# Shaping a nanobody against a protein kinase domain

The target is a protein kinase domain-containing protein from Euteleostomi, possibly just one domain of it: MLPIRWMPPESIMYRKFTTESDVWSLGVVLWEIFTYGKQPWYQLSNNEVIECITQGRVLQRPRTCPKEVYDLMLGCWQREPHMRLHIKEIYSLLQNLAKASPVYLDILG

The binder is a nanobody of 115 residues, which starts as: QLQLVESGGGLVQAGGSMRLSCAASRNIIGAVVGWHRQAPGKQRELVAKITSYEIIYADSVKGRFTISRDNTKNTVYLQMNSLKVEDTAVYYCAARLQYGREVYWGQGTQVTVSS

Residues are numbered sequentially along each chain, without an antibody numbering scheme. However plausible they look, the structures and binding effects here are computed predictions, not measurements.

The site combines helical surface with a loop that includes target residues Arg84, Leu85 and His86. In the starting model, the binder's Val32, Ala94, Arg96 and Val103 gather around the target's Met83, while its Leu46 and Lys49 meet the target's His82. Of the nanobody's three binding loops, or CDRs, CDR2 lays Tyr53 against target His86, Lys88 and Glu89. CDR3 reaches target Glu89 and Leu93 through Tyr99, and target Leu74 and Gln78 through Arg101.

## The base of CDR3 and the flank of CDR2

What happens when R96V puts a small, branched side chain in CDR3? The result is a predicted loss against the starting design. The binder's Arg96 hydrogen-bonds to the backbone of target Met83 and Arg84, rests against Met83 and Leu85, and forms a salt bridge with Glu89. Valine has neither the reach nor the charge for this, which probably explains why the variant cannot be placed reliably on the target. Arg96 stays.

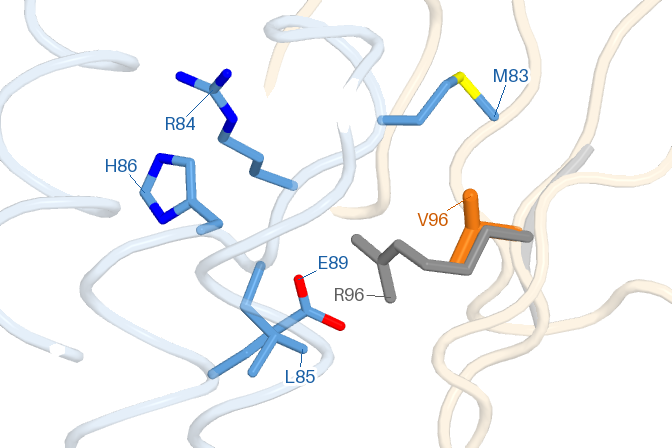
R96V is overlaid on the earlier design's pose, with the old side chain in gray, the new one in orange, and target Met83, Arg84, Leu85, His86 and Glu89 in blue. Dashes in these pictures mark polar contacts in a single prediction; the text follows the consensus of the predictions, so the two can differ.

Does trimming a carbon from CDR2 with I56V matter? Predicted binding is essentially unchanged. Neither isoleucine nor valine keeps up a contact with the target from this position, so a conservative swap presumably has little to disturb. The change is not carried forward.

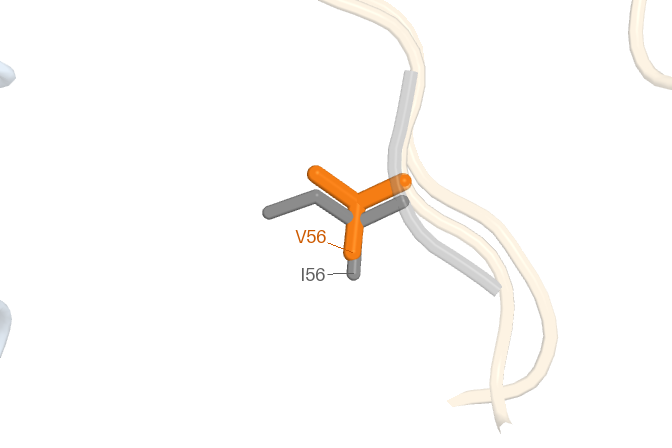
I56V is shown with no target residue near enough to draw.

How does CDR3 respond to A94V/R96Y, which enlarges one side chain and makes another aromatic? Together they bring a predicted loss. The binder's Ala94 and Arg96 both lie against target Met83 beforehand, and afterward there is no trustworthy bound arrangement to inspect. Tyrosine cannot replace the salt bridge to target Glu89, and valine may crowd the methionine, though the two effects cannot be separated. The starting design remains the best so far.

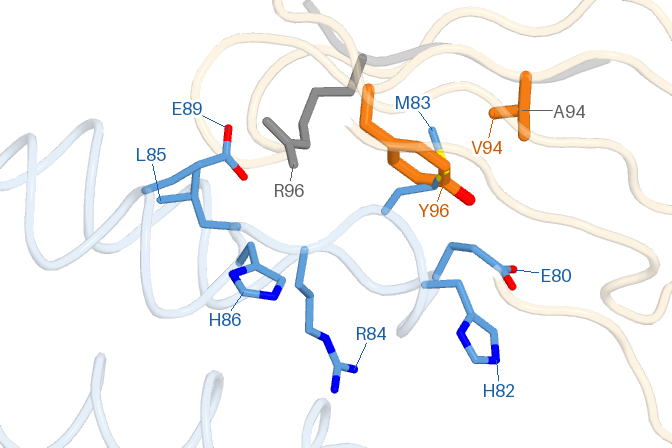
A94V/R96Y is laid onto the earlier design's pose, beside target residues including His82, Met83, Arg84 and Glu89.

## CDR2 and the CDR3 contacts with the helices

What comes of T51S/R101P, with serine in CDR2 and proline in CDR3? This variant gives a large predicted gain and becomes the best design so far, so both changes are carried forward. Binder position 51 has no lasting contact with the target before or after. Pro101 keeps the arginine's contact with target Leu74 and its backbone hydrogen bond to Gln78, and also settles against Asp71.

Proline restricts the backbone, so it may hold CDR3 in a shape that suits the site while offering a compact surface for packing. That makes it the likelier contributor, but a role for Ser51 cannot be excluded.

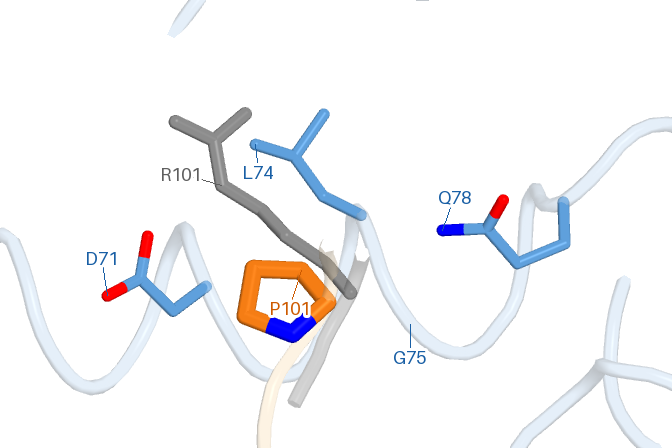
R101P is shown with target Asp71, Leu74, Gly75 and Gln78.

And if K49R/P101Q puts arginine in CDR2 and glutamine in place of the proline? A large predicted loss follows, and neither change is kept. In the best design so far, Lys49 lies against target His82 and hydrogen-bonds to its backbone, while Pro101 meets target Asp71, Leu74 and Gln78. The variant finds no convincing position. Arginine preserves the charge of lysine, but its broader tip may fit poorly, and glutamine may loosen CDR3. Either could account for the result.

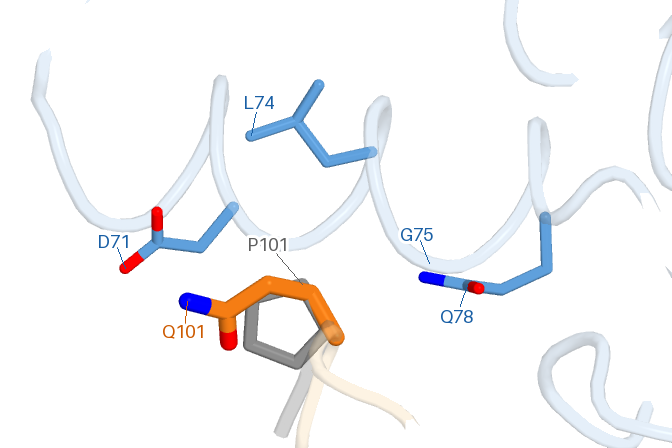
P101Q appears beside target Asp71, Leu74, Gly75 and Gln78.

What does Y99G do by removing an entire CDR3 side chain? The prediction hardly moves. The binder's Tyr99 touches target Glu89, Ser92 and Leu93 and makes a backbone hydrogen bond to Glu89. Gly99 holds no stable contact, and the binder's Arg96 also stops packing against target Met83. The contacts do not explain why this costs so little. Tyr99 is retained.

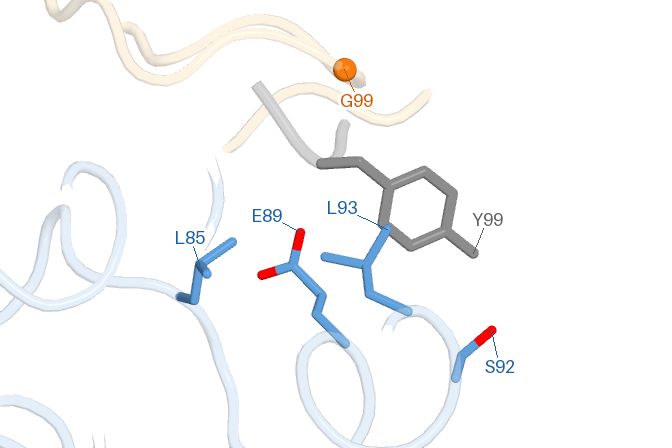
Y99G is shown with target Leu85, Glu89, Ser92 and Leu93.

How does the design fare with L97H, which makes a CDR3 residue more polar? It earns a predicted gain, and His97 joins the best design so far. Neither leucine nor histidine engages the target steadily here, but elsewhere the binder's framework residue Gln43 comes to rest against target Tyr14. An indirect effect on loop shape or on the angle of approach is plausible, although the contacts do not establish one.

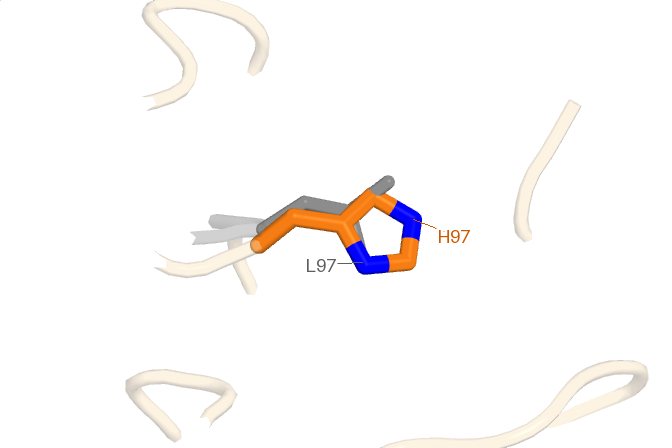
L97H is shown with no target residue within drawing distance.

What follows from I56E/P101R, which adds a negative charge to CDR2 and returns arginine to CDR3? The predicted loss is large, so the pair is dropped. The binder's Ile56 has no regular partner on the target, whereas Pro101 sits against target Asp71 and Leu74. With both replaced, the placement of the nanobody becomes uncertain. Losing the proline's constraint is a reasonable suspect, but glutamate is a far more drastic replacement for Ile56 than valine and may contribute too.

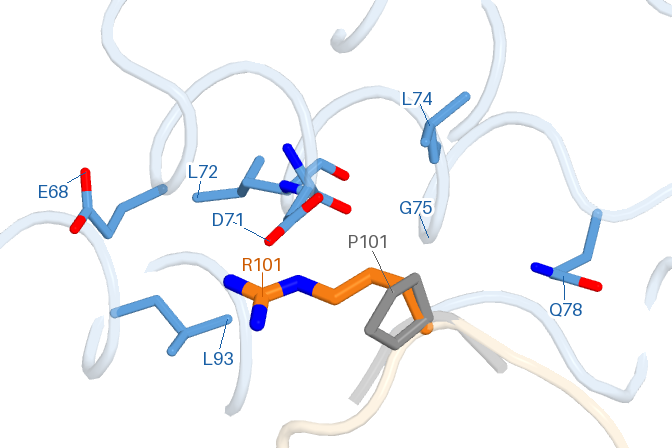
P101R is shown among target residues including Asp71, Leu74, Gly75 and Gln78.

What about Y53H/E54T, at neighboring positions in CDR2? This brings a large predicted loss and is set aside. The binder's Tyr53 spreads across target His86, Lys88 and Glu89, while Glu54 only grazes His86. No dependable model of the variant's interface emerges. Histidine's smaller ring may cover this patch less well, and removing the glutamate alters the local charge, but neither change is tested alone.

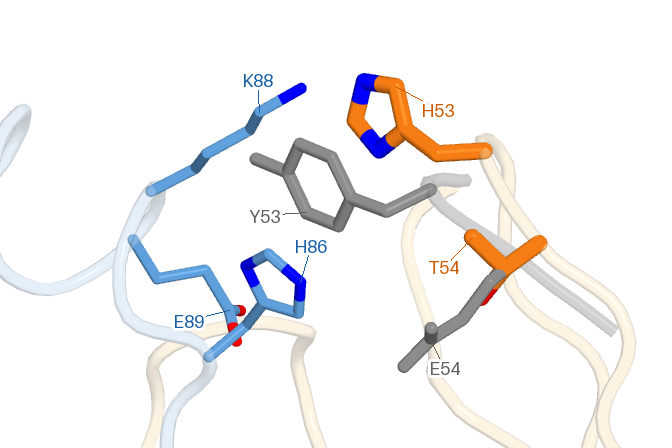
Y53H/E54T is superimposed on the earlier design's pose, near target His86, Lys88 and Glu89.

With His97 in place, what is the effect of restoring two starting residues through S51T/P101R? It is a predicted loss, and Ser51 and Pro101 stay. Binder position 51 again makes no sustained contact. Arg101 touches target Asp71 and Leu74, keeps the backbone hydrogen bond to Gln78, and even adds a salt bridge to Asp71. Meanwhile, the binder's Tyr53 loses touch with target Glu89.

An added salt bridge therefore need not mean a better design. Charged groups must shed water to pair up, and a long side chain must give up freedom, so the return can be small. The result supports Ser51 and Pro101 as a pair without dividing the credit.

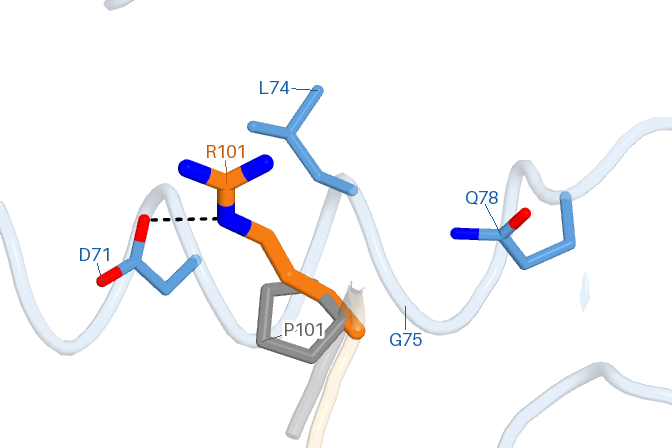
P101R is drawn next to target Asp71, Leu74, Gly75 and Gln78.

## Around the target's Met83 and Glu89

What if R96E reverses a charge in CDR3? The variant suffers a large predicted loss and is discarded. Arginine here donates hydrogen bonds to the backbone of target Met83 and Arg84 and pairs with Glu89. Glutamate cannot donate those bonds and would bring like charges together, a likely reason that no reliable complex is found. This also fits the milder loss with valine, which removes the attraction without adding repulsion.

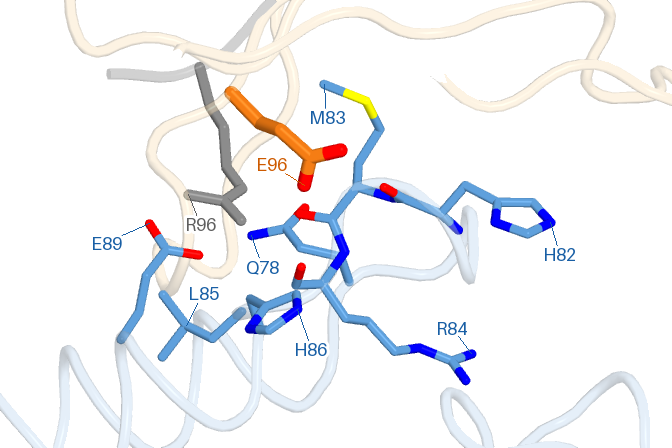
R96E is overlaid on the earlier design's pose, with target residues including Met83, Arg84, Leu85 and Glu89.

How does Y99G behave now that the binder carries His97? Once more, predicted binding stays about level. The tyrosine's packing against target Glu89, Ser92 and Leu93 disappears, but this time Gly99 keeps the backbone hydrogen bond to Glu89, and the binder's Gln98 leans onto that same glutamate. The ring appears dispensable in both settings. Removing it offers no clear advantage, so Tyr99 remains.

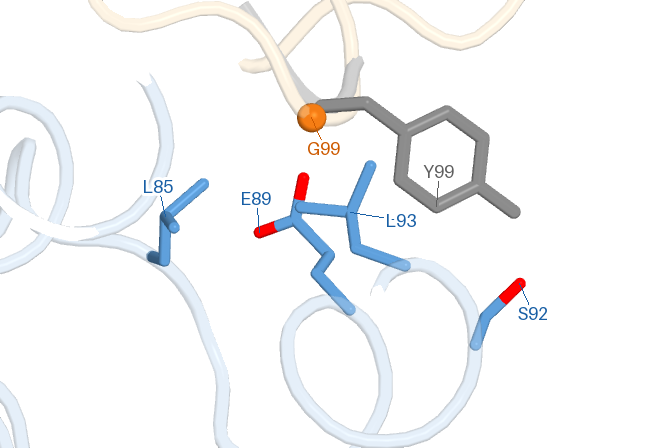
Y99G appears alongside target Leu85, Glu89, Ser92 and Leu93.

Where does Y53H/Y99R lead, replacing a tyrosine in both CDR2 and CDR3? It leads to a large predicted loss, and both tyrosines are kept. His53 still meets target His86, Lys88 and Glu89. Arg99 touches only target Leu93, giving up the packing on Glu89 and Ser92 and the backbone hydrogen bond.

Since glycine is tolerated at position 99, those missing contacts are unlikely to be the whole explanation. Arginine may bring a penalty of its own, or histidine may make weaker contacts with the same partners. Both variants containing Y53H fare badly, which casts suspicion on it without proving it responsible.

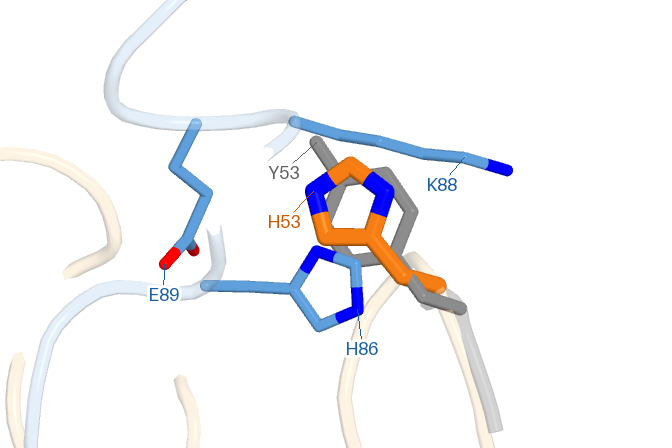
Y53H is shown facing target His86, Lys88 and Glu89.

Does lengthening a CDR1 side chain with V32L make a difference? There is no appreciable predicted gain or loss. Leucine rests against target Met83 just as valine does, suggesting that the flexible methionine accommodates either nonpolar neighbor. The best design so far keeps Val32.

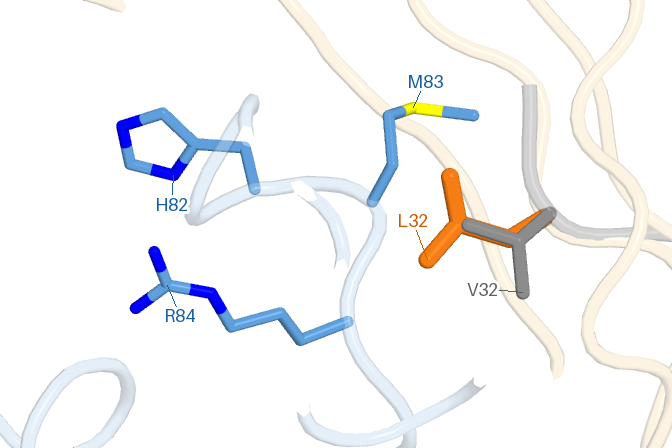
V32L is shown beside target His82, Met83 and Arg84.

What does another proline in CDR3, through Q98P, do? The predicted outcome is neutral, and Gln98 stays. Glutamine and proline each merely brush target Glu89, so little changes at the interface. Any benefit from stiffening a loop presumably depends on where the constraint falls.

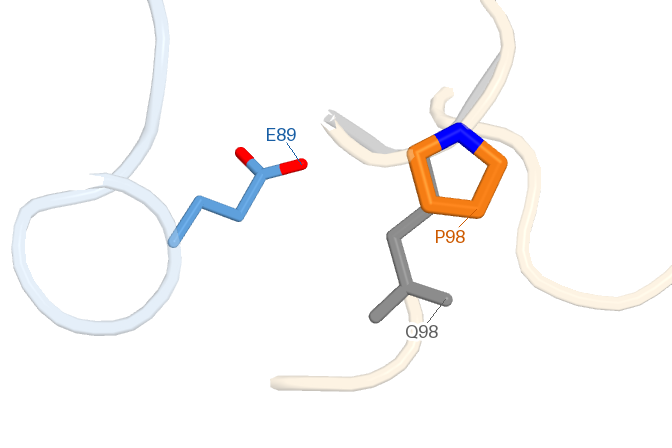
Q98P is drawn with target Glu89.

How does the binder take A94Y/Y99I, which adds an aromatic ring at one CDR3 position and removes one at another? The answer is a large predicted loss, and neither change is adopted. Beforehand, Ala94 sits against target Met83, and Tyr99 lies along target Glu89, Ser92 and Leu93. The variant has no well-defined binding position. Because position 99 can do without its ring, crowding by Tyr94 is the more tempting explanation, though branched isoleucine could also disturb the loop.

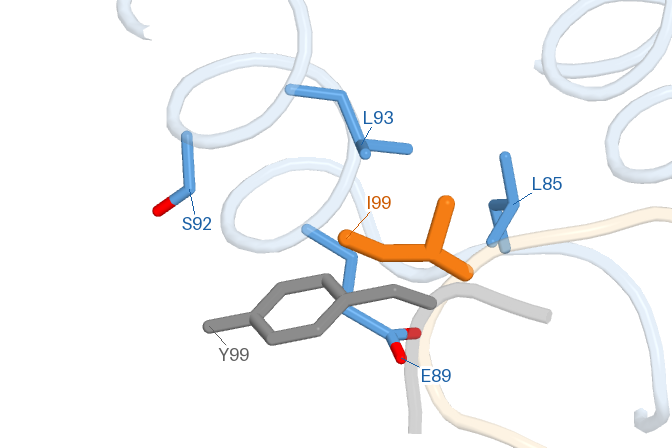
Y99I is laid onto the earlier design's pose, near target Leu85, Glu89, Ser92 and Leu93.

## The whole interface

The best design overall carries T51S/L97H/R101P: QLQLVESGGGLVQAGGSMRLSCAASRNIIGAVVGWHRQAPGKQRELVAKISSYEIIYADSVKGRFTISRDNTKNTVYLQMNSLKVEDTAVYYCAARHQYGPEVYWGQGTQVTVSS

It shows a large predicted gain over the start, and its interface is modelled with moderate confidence. The framework takes part alongside the CDRs: the binder's His36 hydrogen-bonds to target Glu80, Trp105 lies against that same residue, and Gln43 meets target Tyr14.

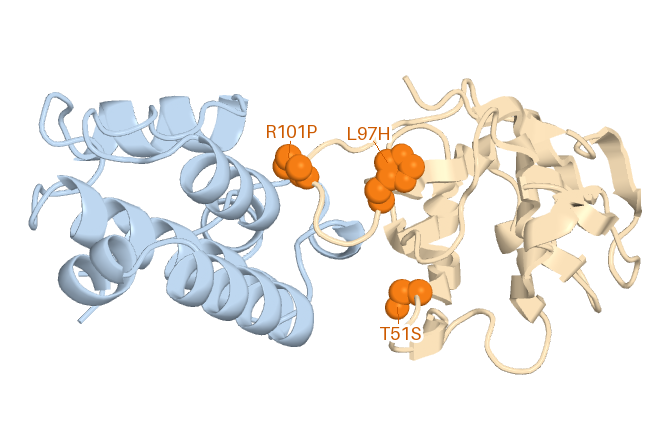
The final complex is shown with the target in pale blue, the binder in pale orange, and the side chains changed by T51S/L97H/R101P as orange spheres.

What, then, does this target want from a binder? Most clearly, the predictions favor arginine at binder position 96, where a long, positive side chain can reach both the backbone of target Met83 and Arg84 and the charge of Glu89. They favor modest nonpolar side chains around target Met83: valine or leucine at binder position 32, alanine at 94, and the untested Val103. In CDR2, they support keeping Lys49 against target His82 and Tyr53 across target His86, Lys88 and Glu89, although that evidence comes from paired changes.

Facing target Asp71 and Leu74, the predictions prefer a compact Pro101, accompanied by Ser51 in CDR2. They also favor His97, despite its lack of a steady contact. There is some latitude elsewhere in the binder, with valine tolerated at 56, proline at 98 and glycine at 99. The changes to avoid, as modelled, are removing or reversing the charge at 96, and the combinations that enlarge Ala94 or replace Tyr53 or Pro101.